# Reading a minibinder interface, mutant by mutant

An arginine, long and positively charged, projects from a strand of our target, an ABM domain-containing protein. Nearby lie a loop with two prolines and one face of a helix. An 85-residue minibinder meets this site with its sheet.

Target sequence: MIQISGTIKLGRTIDAATRKAIVEMVRASRAEDGCLDYTFASDIADPDTLILFERWRDRAALDAHGQSEHMAEFQKVMAANPPQSRDLRIYETDDGQPLG

Starting binder: SREERLRRAERNMEKVERIMEEFMRENAPGDFRYIVYLFEDEEGFFAFIQVNTDKGNFYAFLFLAESGKLLKVWRNGKLILEFPR

Predicted structure:
Amino acid sequence: MIQISGTIKLGRTIDAATRKAIVEMVRASRAEDGCLDYTFASDIADPDTLILFERWRDRAALDAHGQSEHMAEFQKVMAANPPQSRDLRIYETDDGQPLG
Amino acid sequence: SREERLRRAERNMEKVERIMEEFMRENAPGDFRYIVYLFEDEEGFFAFIQVNTDKGNFYAFLFLAESGKLLKVWRNGKLILEFPR
């Protein structure tokens, strides 16, 4: 199982075009075969920072995600007004155990 | 055809590699890694590039007609270079 997680600092208040692109990306990504989780969230303490969390069944599922049409459309919107910075990490791991 | 799209992607990646290696050598020498997103509109092929270095991160935007050229570079959310198309 592959997890991708981390932060994306926008450096500005999210605009309507970026918000729409994120919602569309999330919905399309969740519909992919091999997508276990896909979520963008706002950091409550710093709402211009986004938290990204993804889980993929295997490398083939992640590679298909990277080549998807919704990824290309998402990246076109990001290219118009890129984030200030990003810190995303990739992990090969198990499903974990419930903490509670 | 699929084969034609693959050859075109390879040619476009060669342009990206050449341009980014030259830019990075002059502006941020050292090791770097990048992710390249290729796409097309009515006017041609483009690349959006996310670059990671030990000293910070960049974004670059390239127009890939002919030999290709760098259009924009951002560092830390700030546009630092812009060229006409």

Every structure and binding outcome here comes from computation, not measurement. Each mutant is made from the best design so far, the working design, and compared with it. Residues belong to the binder unless marked as the target's.

## Mutant 1

Q: Would E40Y with W74Y make a stronger or a weaker candidate for binding?

A: Far weaker, the prediction says. In the working design, W74 on strand 4 rests against target P82, while E40 on strand 1 grazes target K76. A smaller ring may cover the proline less well, but the mutant cannot be placed reliably, so its contacts are unknown.

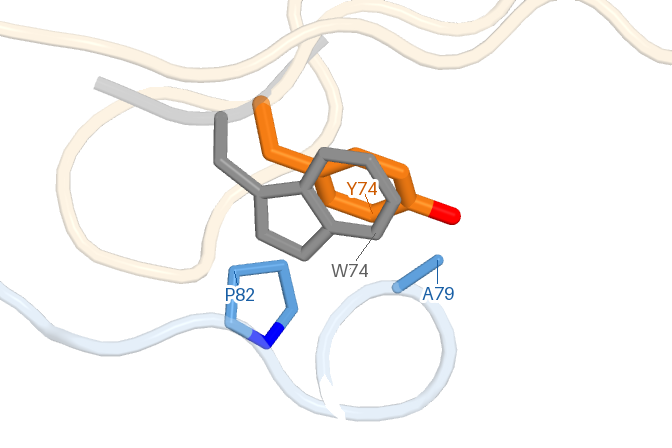
W74Y is overlaid on the earlier pose near target A79 and P82, with the old side chain gray, the new one orange and target residues blue. Throughout, dashed lines are the polar contacts of just the one model drawn; the text counts only contacts that most of the models share.

## Mutant 2

Q: Is F48W with N57I deleterious to binding?

A: Yes, severely, as modelled. F48 on strand 2 nestles among target Q75, M78, A79 and P82, and N57 on strand 3 hydrogen-bonds to the target's R86 backbone. No dependable pose emerges afterward. Tryptophan may be too bulky, and isoleucine's side chain cannot make that bond.

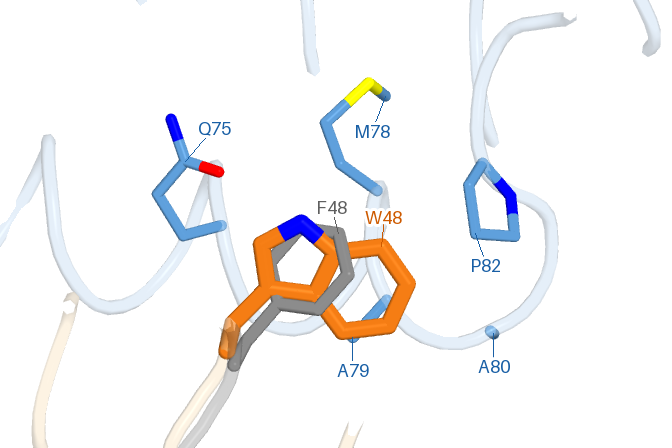
F48W is overlaid on the earlier pose near target Q75, M78, A79 and P82.

## Mutant 3

Q: Up, down or flat: where do F39N, Y59F and N76Y take predicted binding?

A: Far down, leaving the pose uncertain. F39 on strand 1 originally leans on target K76, and loop residue N76 brushes target Q84. Y59 on strand 3 lies against target P82, P83 and R86, hydrogen-bonding to the arginine. Losing the F39 ring or the Y59 hydroxyl could matter.

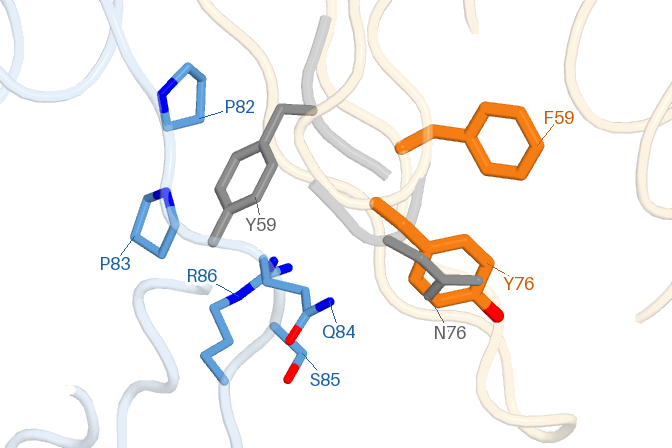
Y59F and N76Y are overlaid on the earlier pose beside target P82 through R86.

## Mutant 4

Q: Do N57V and G77D do anything to binding at all?

A: Yes, they greatly weaken predicted binding, and no clear pose remains. Valine lacks the amide that N57 offers target R86. G77 makes a backbone hydrogen bond with target Q84, and its loop may depend on glycine's flexibility.

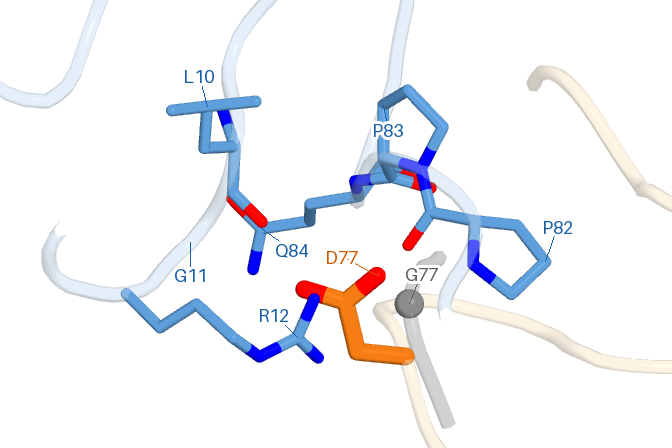
G77D is overlaid on the earlier pose near target R12, P83 and Q84.

## Mutant 5

Q: If Y37D, F39V and F48D were made, would binding suffer?

A: Yes, badly, by prediction. Y37 on strand 1 covers target M71 and Q75, and F39 and F48 meet the same helix. Removing these rings probably strips away nonpolar packing, though the new placement is unresolved.

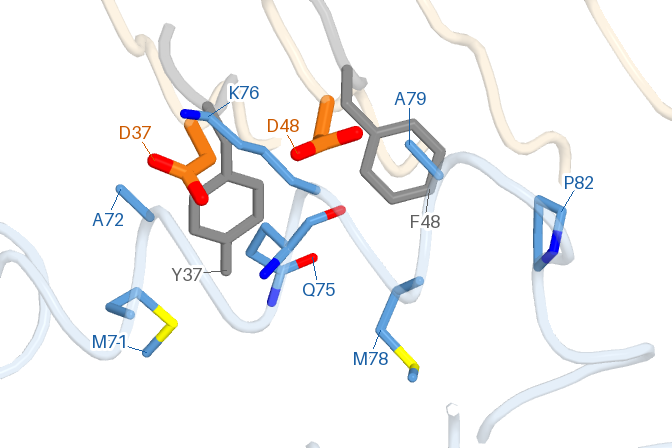
F48D and Y37D are overlaid on the earlier pose near target M71, Q75, M78 and A79.

## Mutant 6

Q: True or false: with F48V and Y59W, the binder no longer binds as well as the working design.

A: True; it is predicted to bind far less well, without a settled pose. Valine may fall short of target M78 and A79, while tryptophan may fit poorly where Y59 meets the target's prolines and R86.

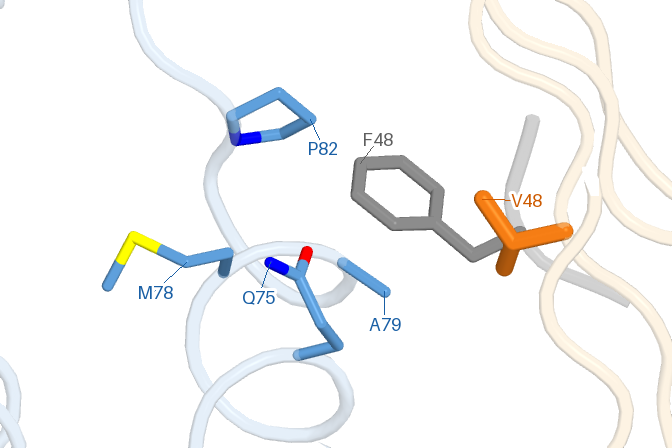
F48V is overlaid on the earlier pose near target M78, A79 and P82.

## Mutant 7

Q: Would F39E with G77T make a stronger or a weaker candidate?

A: Much weaker, as computed, with no trustworthy placement. Glutamate might in principle pair with target K76, but it gives up the ring resting there. Threonine may strain the loop that bonds to target Q84.

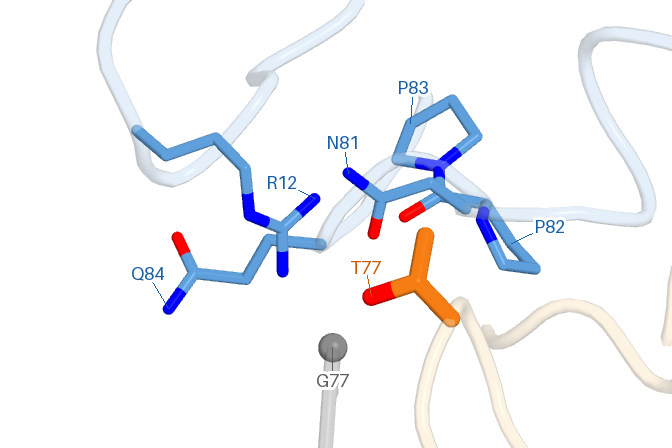
G77T is overlaid on the earlier pose near target P82, P83 and Q84.

## Mutant 8

Q: Is Y37A with Y59F deleterious?

A: Yes, predicted binding falls steeply and the pose becomes doubtful. Alanine probably cannot cover target M71 and Q75, and phenylalanine has no hydroxyl for target R86. Either loss could be responsible.

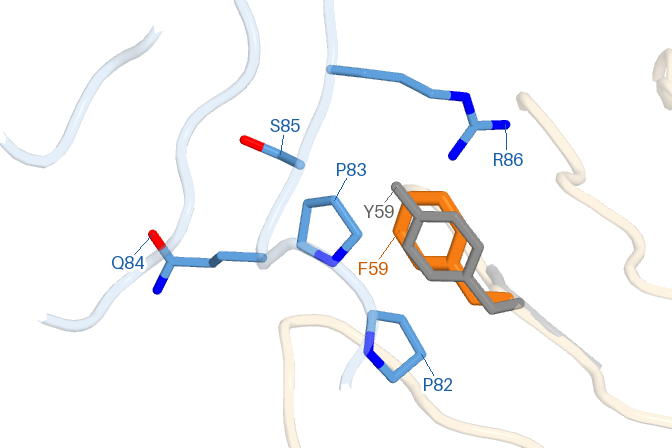
Y59F is overlaid on the earlier pose near target P82, P83 and R86.

## Mutant 9

Q: Up, down or flat: how do F39H, F48Y and F58Y affect binding?

A: Sharply down in the prediction, with no reliable pose. F39 and F48 originally press on the target helix, while F58 on strand 3 skims target R86. Every replacement is a more polar ring, suggesting that aromatic shape alone is not enough.

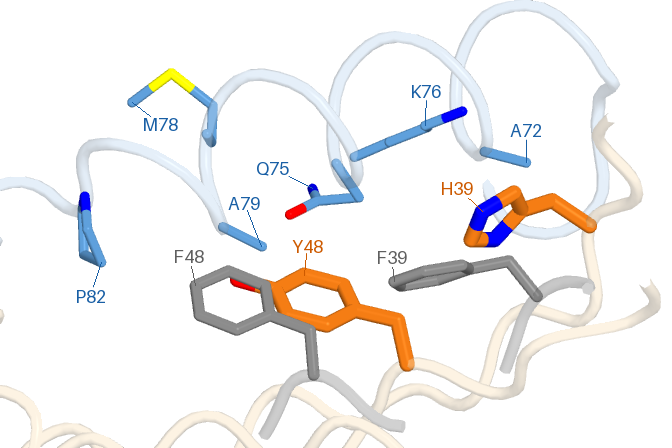
F48Y and F39H appear with target Q75, K76, M78 and A79.

## Mutant 10

Q: Do N52W, N57W and Y59A affect binding at all?

A: Yes, modelled binding is far weaker, and the arrangement is unclear. N52 on strand 2, N57 and Y59 all start out hydrogen-bonded to target R86. Bulky indoles and a short alanine plausibly dismantle that polar setting.

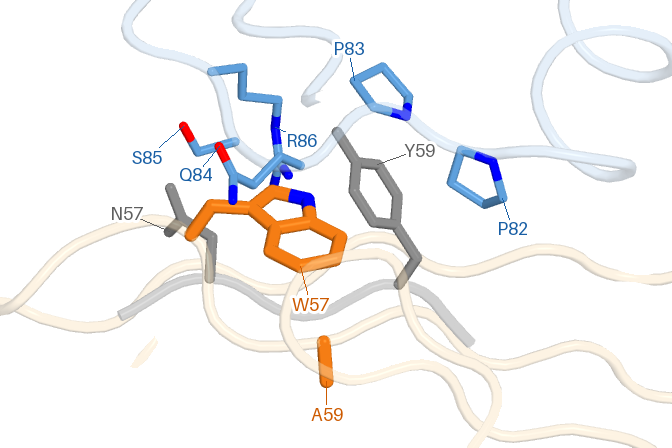
N57W and Y59A are overlaid on the earlier pose beside target P82 through R86.

## Mutant 11

Q: If F48V and G77T were made, would binding suffer?

A: Yes, heavily, says the prediction, which offers no firm pose. Packing near target M78 and the backbone bond to target Q84 may both be disturbed. Each change appears in an earlier losing mutant, but never alone.

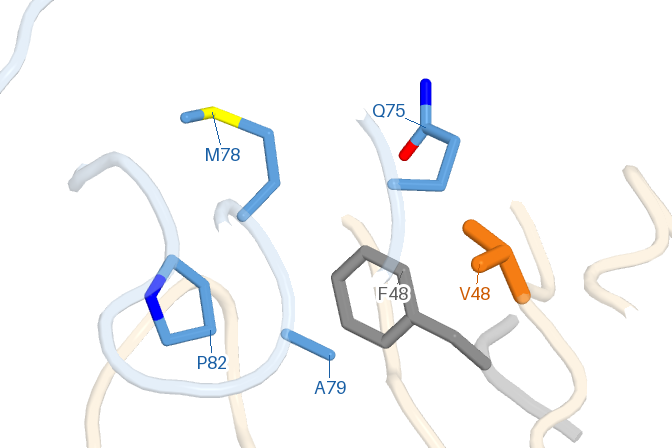
F48V is overlaid on the earlier pose near target Q75, M78, A79 and P82.

## Mutant 12

Q: True or false: Y37D, Q50F and Y59G leave binding below that of the working design.

A: True; predicted binding is far poorer, and the placement is uncertain. Q50 on strand 2 hydrogen-bonds to target Q75 and touches target R86. Phenylalanine cannot keep that bond, and the other changes remove rings that face the target's helix and prolines.

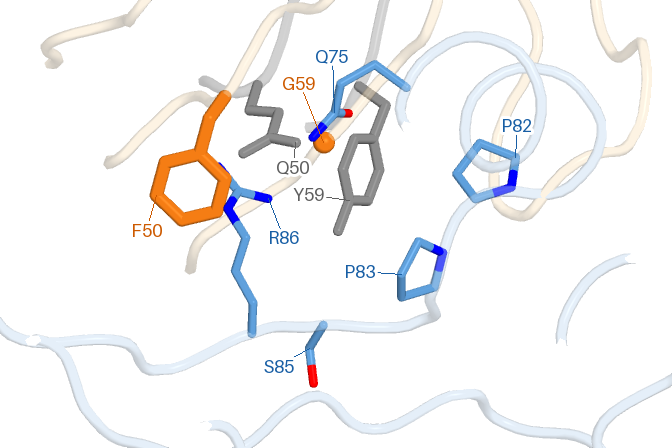
Q50F and Y59G are overlaid on the earlier pose near target Q75, P82 and R86.

## Mutant 13

Q: Would Q50N with F61Y be a stronger or a weaker candidate?

A: Far weaker, as modelled, with no convincing pose. The shorter amide may miss target Q75, and tyrosine adds a hydroxyl where F61 on strand 3 meets nonpolar target A79. Even conservative changes can be costly together.

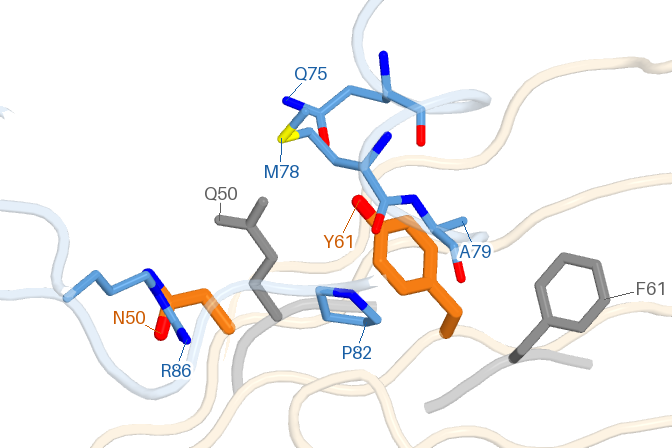
Q50N and F61Y are overlaid on the earlier pose near target Q75, A79 and R86.

## Mutant 14

Q: Are F48T, N52W and G77I deleterious?

A: Yes, strongly so in the prediction, and the pose is undetermined. The changes may disrupt packing around target A79, the hydrogen bond to target R86 and the backbone link to target Q84. The starting binder remains the working design.

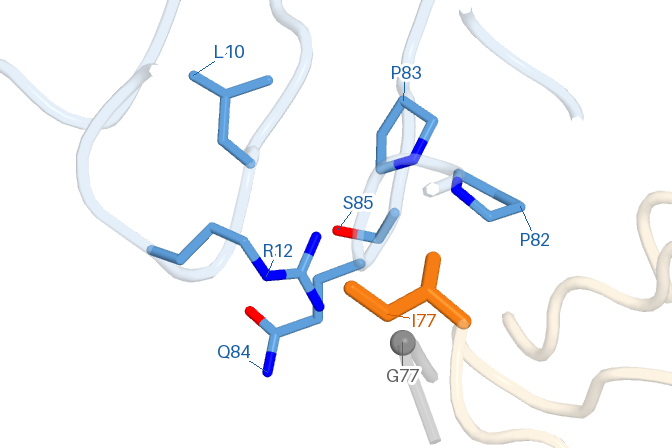
G77I is overlaid on the earlier pose near target R12, P83 and Q84.

## Mutant 15

Q: Up, down or flat: how do N52D and R75K affect binding?

A: Far up, by prediction, and both changes enter the working design. Aspartate is about asparagine's size but negatively charged, and the hydrogen bond to target R86 becomes a salt bridge. Position 75 on strand 4 has no lasting target contact before or after, so N52D is the likelier cause, though it is not tested alone.

Elsewhere, F39 gains packing against target A72, Q75 and A79. V51 loses its backbone bond to target R86, and Y59 leaves target P82 and P83.

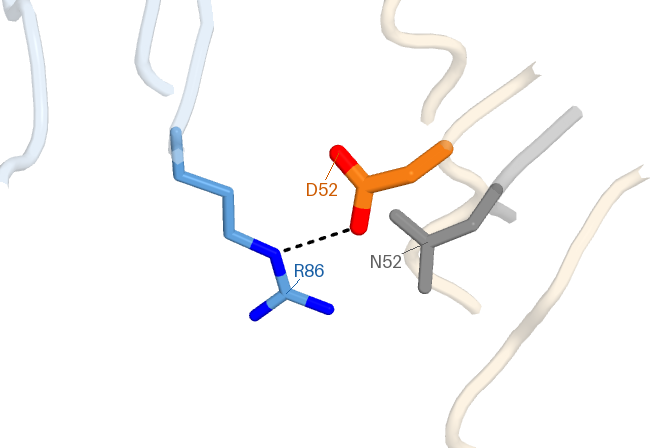
N52D appears beside target R86.

## Mutant 16

Q: Do I35E, L38F and W74H do anything to binding?

A: Yes, they strengthen predicted binding, and all are carried forward. On strand 1, I35 only grazes target R86, whereas E35 forms a salt bridge with it. Position 38 still just brushes target A72, and histidine keeps the contact tryptophan makes with target P82. The added charge pairing is a plausible explanation, but the gain belongs to the set.

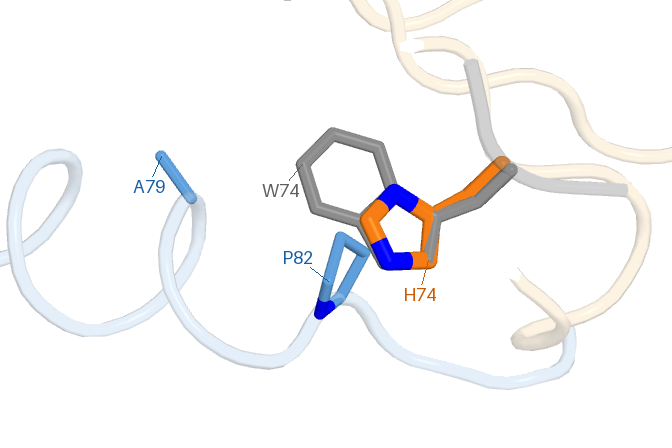
W74H appears with target A79 and P82.

## Mutant 17

Q: If R33Y, F38L and F63L were made, would binding suffer?

A: Yes, greatly, as computed, so the working design stands. On strand 1, Y33 skims target R86 where R33 has no stable contact, and position 38 now brushes target I90 and Y91 instead of A72. Position 63 on strand 3 stays unengaged. The binder shifts, losing F58's packing on target Q84 and G77's backbone bond, which in the working design goes to target P83. The contacts do not reveal which change drives the shift.

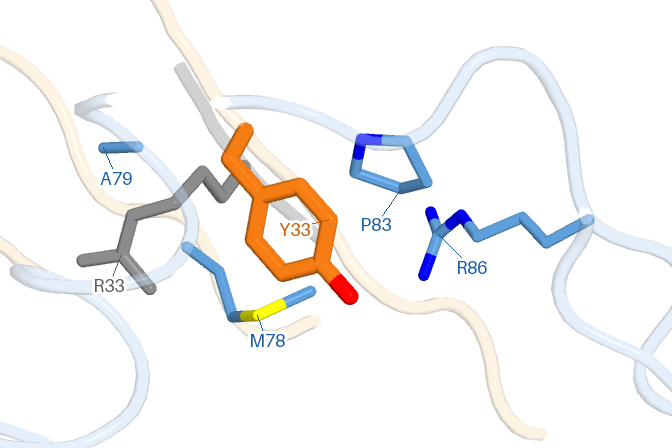
R33Y appears near target M78, A79, P83 and R86, with the old binder overlaid on the new pose.

## Mutant 18

Q: True or false: with E10R and V36A, the binder no longer binds as well as the working design.

A: False; it is predicted to bind about as well. Neither position 10 in helix 1 nor position 36 on strand 1 holds a target contact before or after, which fits the neutral result. The changes are not kept.

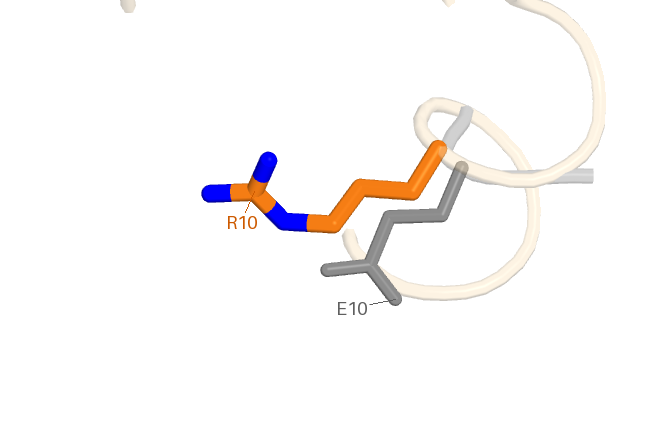
E10R is shown with no target residue close enough to draw.

## What this target wants

The best design overall is mutant 16: SREERLRRAERNMEKVERIMEEFMRENAPGDFRYEVYFFEDEEGFFAFIQVDTDKGNFYAFLFLAESGKLLKVHKNGKLILEFPR

It carries I35E, L38F, N52D, W74H and R75K. Its predicted binding is far better than the starting binder's, and its interface is modelled with confidence.

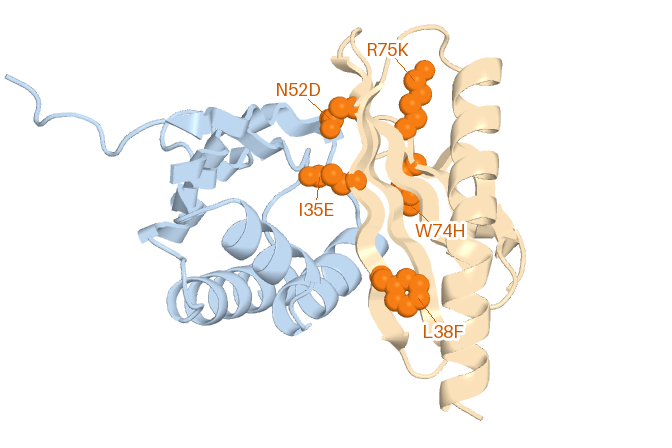
The final complex shows the target in pale blue and the binder in pale orange, with side chains that differ from the start as orange spheres.

The predictions favor acidic side chains around target R86. E35 and D52 form salt bridges with it, while Q50's amide hydrogen-bonds to both that arginine and target Q75.

Along the target helix, they favor aromatic cover: Y37 over target M71 and Q75, F39 over target A72, Q75, K76 and A79, and F48 reaching from target M78 and A79 to P82. The backbone of E40 also bonds to target K76.

At the target's loop and strand, F58 lies along target P83 through R86, small A60 and the H74 ring meet target P82, and G77 bonds backbone to backbone with target P83. N57, Y59 and F61 are no longer among the main contacts, so their original roles appear replaceable.

The predictions argue against shrinking the helix-facing rings or making them more polar, crowding the arginine with bulky residues, and replacing G77. Because every mutant combines changes, these preferences are inferences from groups of changes.